The target is a bacterial PIN domain-containing protein.

Target sequence: MRFLIDTHTFLWFVNDSSQLSDTARFILESEVDLWISSASLWEIAIKVSVKKLTLPQPFDLFITNQLELNEIETLYPSILHLNSLSELTFHHRDPFDRLIIAQAIVENVPIISTDSWFDTYAIQRIW

Starting binder sequence: SREKIEEEITISIVFILLIAEYLAMYGIGDKEAYEEAAEMVGDLMKEFVKGNLKKAVEILKGVVDYAEENELDNVLGLLKDLLEKLEEVA

A model of the two together, with the target as the first chain:
């Protein structure tokens, strides 16, 4: 079974944050296949660059170590994902989240996210 | 190969769109200019996914000119690199 996680879910998981729901933590700690969108990785990089986010290690080491440690695969955009994004109704303002939503639609996988705005799209959100 | 170049173009379009929208959203640099650039890149994206590569090149040249005129330094280099790749397959 495969799940896509959003940026906040990833950061809360790798930091063992109490902000994860019991459901999210249970799934993330089980033997499931996890995807993170490159959109989340780009969002993190940009926020570090503009000093809106501080990581405990340099970006490349932090991301590489956490993806390997938690067995999370990166999902890169395809033309199909881009087509889905181009057709997406503008319910959600955040551009990174819109790409993540487009990818979840194309790949038909649930998203682990606290963001209830995801429910306005034809995807399954888990929290 | 052509498939690899198209893949790089897809990644580049998405990345530039996300950067421009992010900078506009947080008011980093010229907010209105980054909003306009993001709209133009969105139009580029729509033509590219339709396979209208010559139209996509035309729009992208306009985005490059706009970014130069408005000194959108955070995306200008990426836009020029994208134009080179897109022209190779168009």

All structures and effects on binding here are computed, not measured, and rest on how a prediction model judges the interface.

## Leu18Val

Leu18, in the binder's first helix, rests against the target's Trp42, Pro95 and Phe96. The binder with Leu18Val should bind less avidly than the starting sequence, which remains the working design. The variant cannot be placed reliably on the target, but valine may be too short to fill this hydrophobic patch.

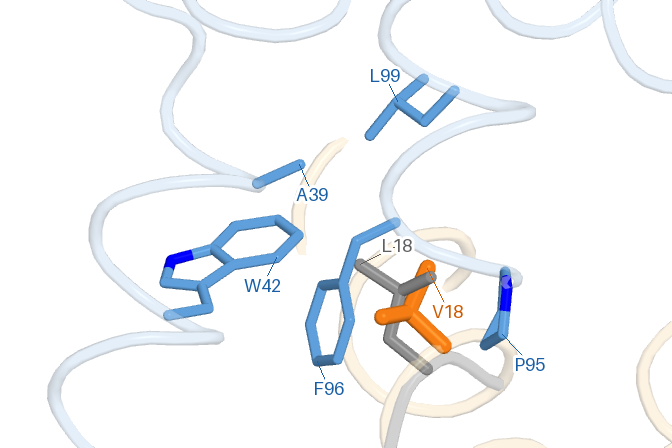
Leu18Val, with the old side chain in gray, the new one in orange, and target residues including Trp42, Pro95 and Phe96 in blue. Dashes in these pictures mark polar contacts in a single prediction; the description keeps to bonds found in a majority of the models.

## Glu21Arg

Glu21, also in helix 1, touches the target's Pro95 and forms a salt bridge with its Arg98. For the binder carrying Glu21Arg, association is predicted to be strongly disfavored relative to the working design. No trustworthy pose emerges, though the reversed charge probably turns attraction to Arg98 into repulsion.

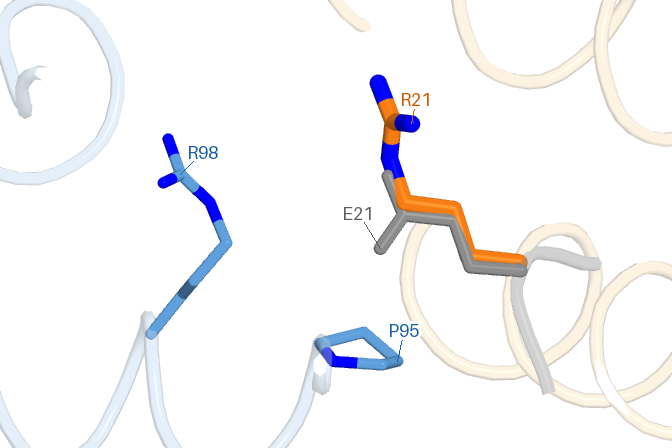
Glu21Arg beside target Pro95 and Arg98.

## Met45Tyr

Met45, in the binder's second helix, lies against Leu82, Leu85 and Ser86 of a target helix. Carrying Met45Tyr, the binder is expected to bind far worse than the working design. Its placement is uncertain, and a rigid ring may not fit where flexible methionine does.

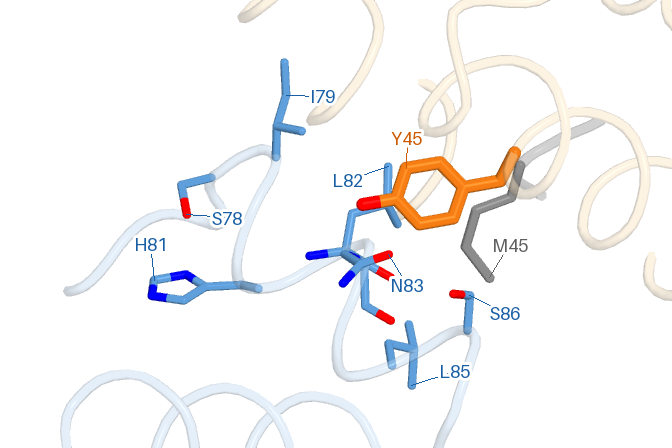
Met45Tyr laid onto the working design's pose, near target Leu82, Leu85 and Ser86.

## Ile11His + Phe48Tyr

Ile11 in helix 1 contacts target Trp42 and Pro77, while Phe48 in helix 2 contacts target Leu82. The Ile11His + Phe48Tyr variant is thought to be better able to bind, and it becomes the working design.

His11 sits against target Tyr76 and Pro77 and hydrogen-bonds to the Pro77 backbone, and Tyr48 meets target Ile79. The hydrogen bond plausibly helps, but this variant cannot separate the two edits.

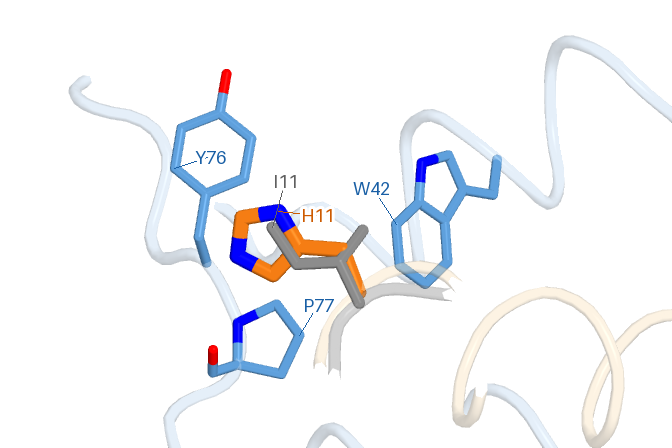
Ile11His with target Trp42, Tyr76 and Pro77.

## Tyr22Phe

Tyr22 in helix 1 lies against target Ile46, Lys47 and Phe96. Predicted affinity following Tyr22Phe turns out higher, and the edit is kept. Phe22 has the same partners, and binder Val49 picks up target Ile79. This largely nonpolar site may suit the ring better without a hydroxyl, which is costly to shield from water.

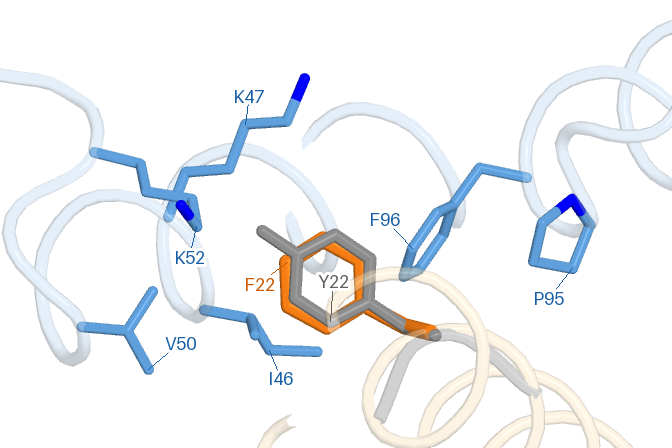
Tyr22Phe among target Ile46, Lys47 and Phe96.

## Met45Leu

Binder Met45 spans target Leu82, Leu85 and Ser86. With Met45Leu, the binder should bind much less avidly than the working design. Leu45 keeps Leu82 and Ser86 but misses Leu85, and binder Leu18 loses a contact it has with target Leu99 in the working design. Hydrophobicity alone seems insufficient here, and methionine's slender reach probably matters.

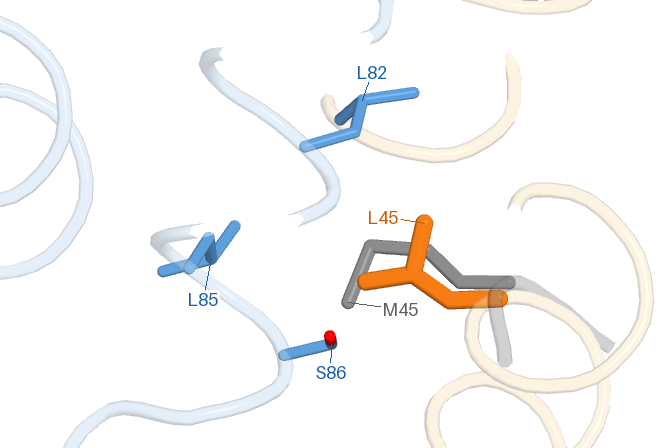
Met45Leu against target Leu82, Leu85 and Ser86.

## Glu21Met + Phe22Tyr

Binder Glu21 pairs with target Arg98 and touches Pro95, and its neighbor Phe22 contacts target Ile46, Lys47 and Phe96. With Glu21Met + Phe22Tyr, modelled association is heavily disfavored relative to the working design.

Met21 retains Pro95 but has no salt bridge, and Tyr22 keeps the ring's partners. Binder Met25 gains target Arg93, while binder Val49 loses target Ile79. Both the missing charge and the restored hydroxyl may contribute.

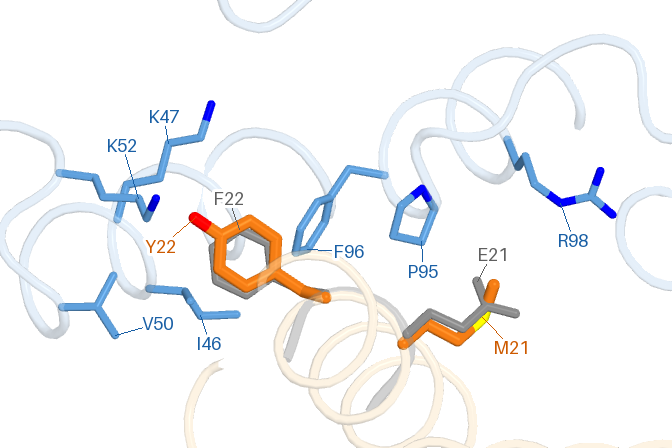
Glu21Met + Phe22Tyr with target Ile46, Lys47, Pro95, Phe96 and Arg98.

## Thr10Leu + Tyr48Trp

Thr10 in helix 1 touches target Ser78 and Leu82, and Tyr48 in helix 2 touches target Ile79. Carrying Thr10Leu + Tyr48Trp, the binder is predicted to bind far worse than the working design. The complex is too uncertain to show new contacts. Two larger side chains could crowd this stretch of the target, but neither can be singled out.

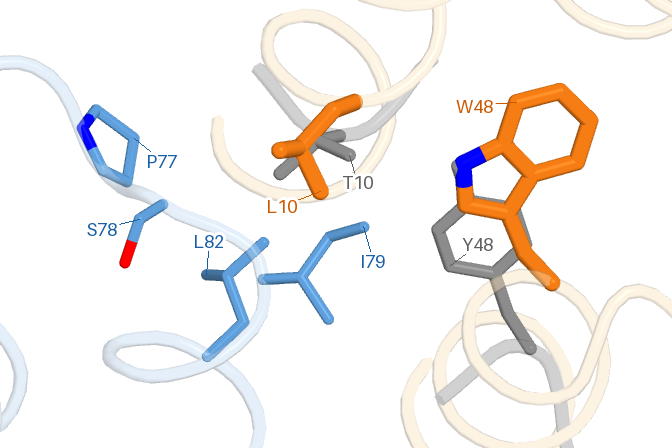
Thr10Leu + Tyr48Trp around target Ser78, Ile79 and Leu82.

## Glu21Ser + Ile28Thr

Binder Glu21 engages target Pro95 and Arg98, while Ile28, in the loop after helix 1, leans on target Val50. The Glu21Ser + Ile28Thr variant is expected to be much less able to bind than the working design.

Ser21 keeps only Pro95, and Thr28 has no lasting contact with the target. Binder Leu18 trades target Leu99 for Ala39, and binder Val49 loses target Ile79. Losing the salt bridge, the loop contact or both could explain the drop.

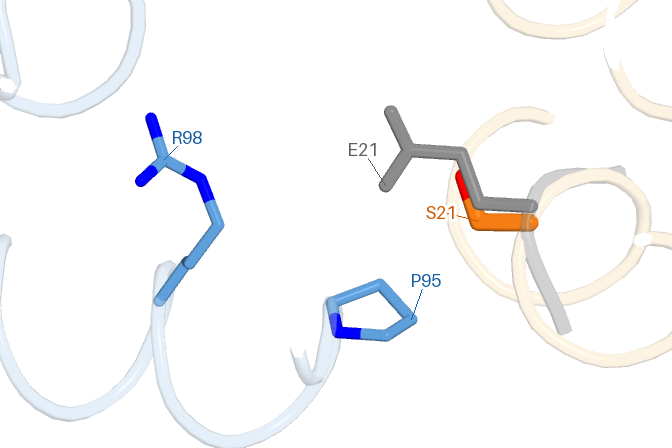
Glu21Ser next to target Pro95 and Arg98.

## Ile28Asp

Here the binder's Ile28, which covers target Val50, changes alone. Computed affinity following Ile28Asp is lower than that of the working design. Asp28 finds no stable partner, and binder Met25 and Tyr26 lose target Pro95 and Lys52, respectively. A carboxylate is a poor match for valine, and the hydrophobic contact may help hold the end of helix 1 in place.

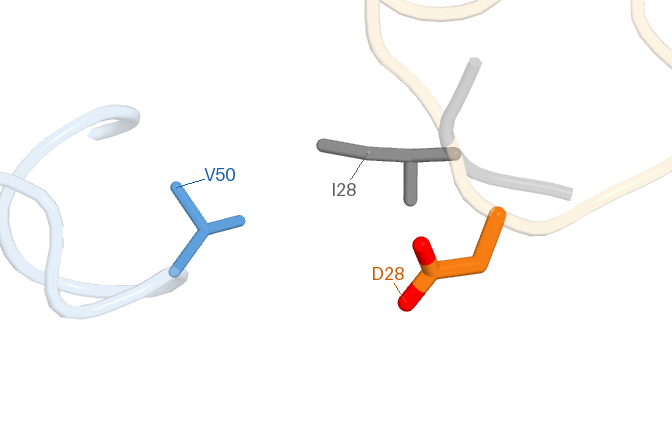
Ile28Asp near target Val50.

## Phe22Leu + Lys46Gly

Binder Phe22 sits on target Ile46, Lys47 and Phe96, whereas the binder's own Lys46, in helix 2, only grazes target Ser86. The binder with Phe22Leu + Lys46Gly should bind less avidly than the working design.

Leu22 keeps Ile46 and Phe96 but loses Lys47, which binder Tyr26 now touches. Gly46 makes no consistent contact, and binder Leu18 loses target Leu99. Leucine may cover the patch less fully, and glycine may loosen the helix, but the effects are not separated.

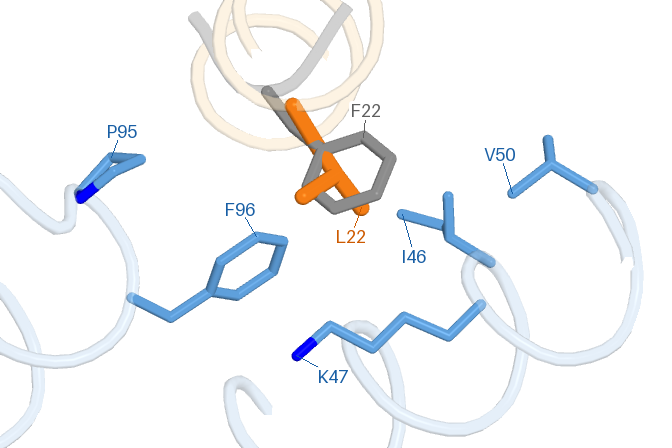
Phe22Leu among target Ile46, Lys47 and Phe96.

## His11Ile

Binder His11 contacts target Tyr76 and Pro77 and hydrogen-bonds to the latter's backbone. For the binder carrying His11Ile, predicted association is strongly disfavored relative to the working design.

Ile11 returns to target Trp42 and Pro77 without the hydrogen bond, and binder Leu18 and Ile19 lose target Leu99 and Ile46, respectively. Because Tyr48 stays in place, this reversal suggests that histidine matters in its own right, perhaps by setting the position of helix 1.

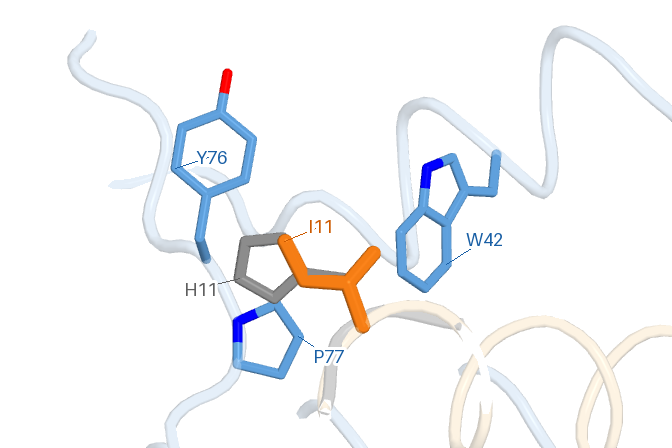
His11Ile with target Trp42, Tyr76 and Pro77.

## Met45Phe

Binder Met45 runs along target Leu82, Leu85 and Ser86. Carrying Met45Phe, the binder is modelled as binding far worse than the working design. No dependable pose is available. Since tyrosine fares similarly, the ring is a likelier problem than the hydroxyl, and the leucine result also points to a preference for an unbranched chain.

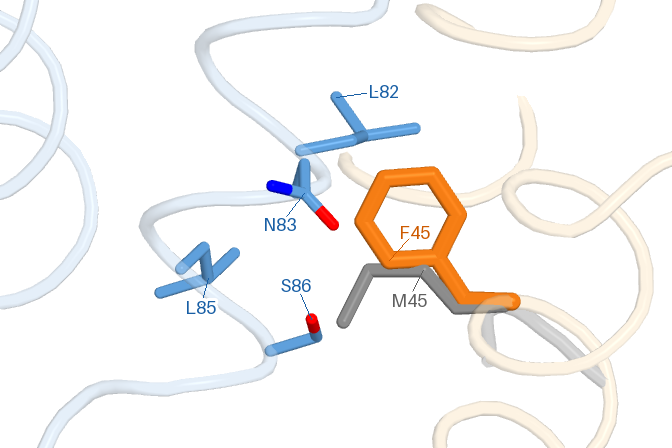
Met45Phe laid onto the working design's pose, beside target Leu82, Leu85 and Ser86.

## His11Met

Binder His11 lies against target Tyr76 and Pro77, with its hydrogen bond to the Pro77 backbone. The His11Met variant is thought to be less able to bind than the working design. Met11 touches only Tyr76, and binder Leu18 and Ile19 again lose target Leu99 and Ile46. Like isoleucine, methionine has no side-chain hydrogen-bond donor, which may explain both results.

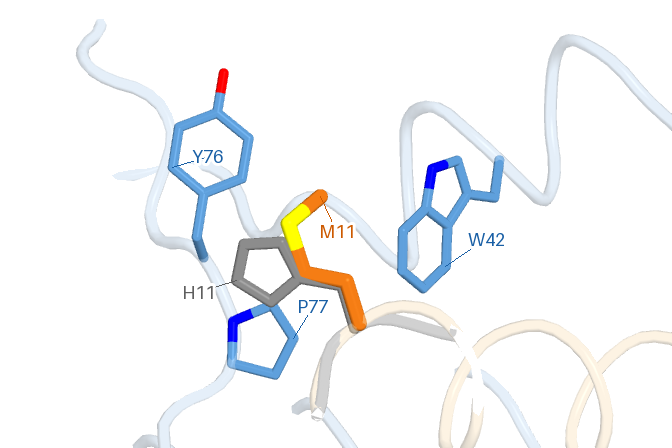
His11Met near target Trp42, Tyr76 and Pro77.

## Tyr26Glu

Tyr26, at the end of helix 1, rests against Lys52 in a target loop. Predicted affinity following Tyr26Glu turns out much higher, and the edit joins the working design. Glu26 keeps the contact with Lys52 and adds a salt bridge to it. That charge pairing is the likely source of the gain.

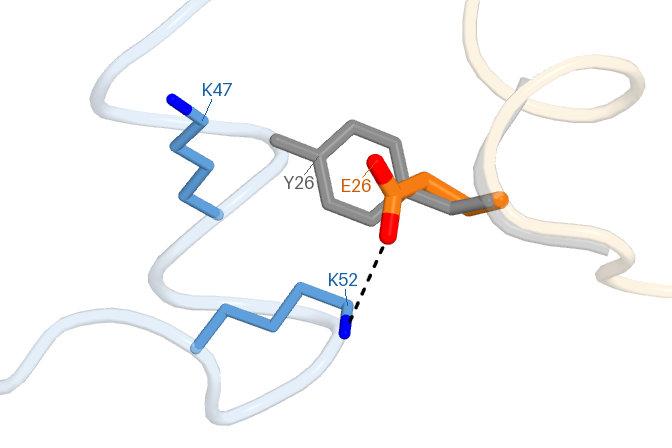
Tyr26Glu beside target Lys47 and Lys52.

## Val14Ala

Val14 in helix 1 sits among target Trp42, Pro77, Leu82 and Leu99. The binder with Val14Ala should bind more avidly than the working design, so the edit is carried forward.

Ala14 touches only Trp42 and Pro77, while binder Thr10 gains target Ile79. The contacts alone do not explain the improvement. Alanine favors helices, and its small size may let this one settle more comfortably.

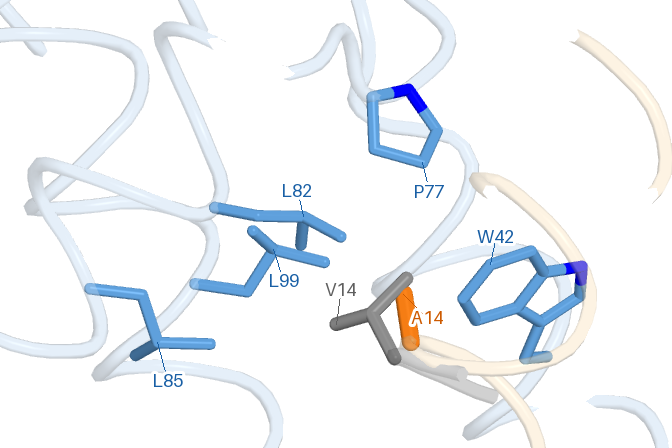
Val14Ala among target Trp42, Pro77, Leu82 and Leu99.

## Leu18Phe

Binder Leu18 now contacts target Trp42, Pro95, Phe96 and Leu99. With Leu18Phe, computed association is strongly disfavored relative to the working design.

Phe18 keeps Trp42 and Phe96 but exchanges Pro95 and Leu99 for target Glu43 and Ile46, and binder Ile28 loses target Val50. Together with the valine result, this suggests a site sized for leucine.

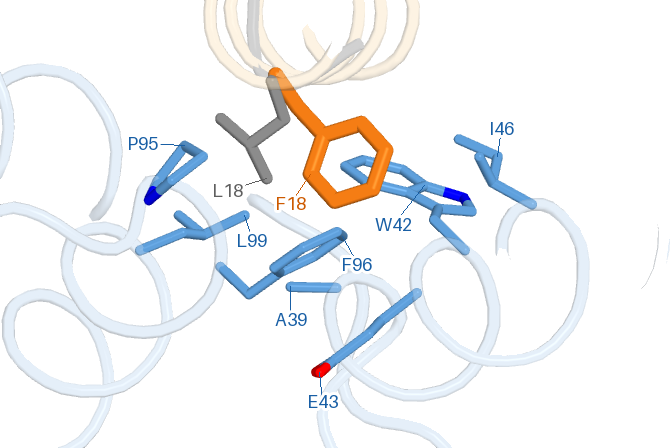
Leu18Phe with target Trp42, Glu43, Ile46, Pro95, Phe96 and Leu99.

## Final design

The best design of the series carries Ile11His + Val14Ala + Tyr22Phe + Tyr26Glu + Phe48Tyr. It is predicted to bind far better than the starting binder, and its interface is modelled with confidence.

Final binder sequence: SREKIEEEITHSIAFILLIAEFLAMEGIGDKEAYEEAAEMVGDLMKEYVKGNLKKAVEILKGVVDYAEENELDNVLGLLKDLLEKLEEVA

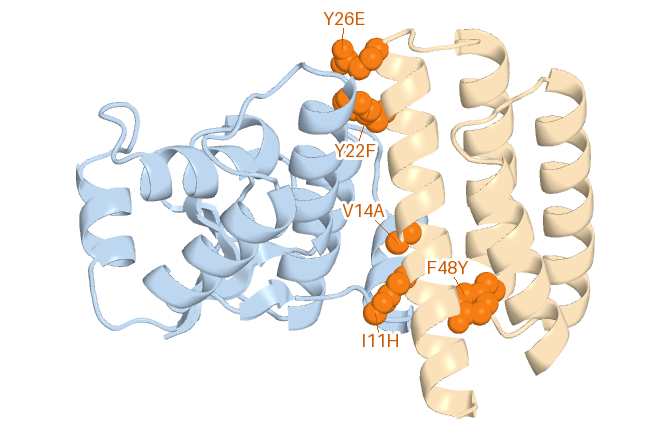
The final complex, with the target in pale blue, the binder in pale orange and side chains that differ from the start as orange spheres.

## What the target favors

The predictions favor a closely fitted hydrophobic face on binder helix 1: small Ala14 against target Trp42 and Pro77, medium-sized Leu18 among target Trp42, Pro95, Phe96 and Leu99, and Phe22 over target Ile46, Lys47 and Phe96. They also favor specific polar partners around this face, with His11 bonding to the target's Pro77 backbone, Glu21 pairing with target Arg98 and Glu26 with target Lys52.

Beyond that helix, the preference is for hydrophobic Ile28 on target Val50 and flexible Met45 along target Leu82, Leu85 and Ser86. Binder Thr10 and Tyr48 both meet target Ile79, though neither is tested alone.

The predictions argue against rings or leucine at binder position 45, shrinking or enlarging Leu18, nonpolar replacements for His11, a ring hydroxyl at 22, positive charge at 21 and negative charge at 28. They also disfavor enlarging positions 10 and 48 together.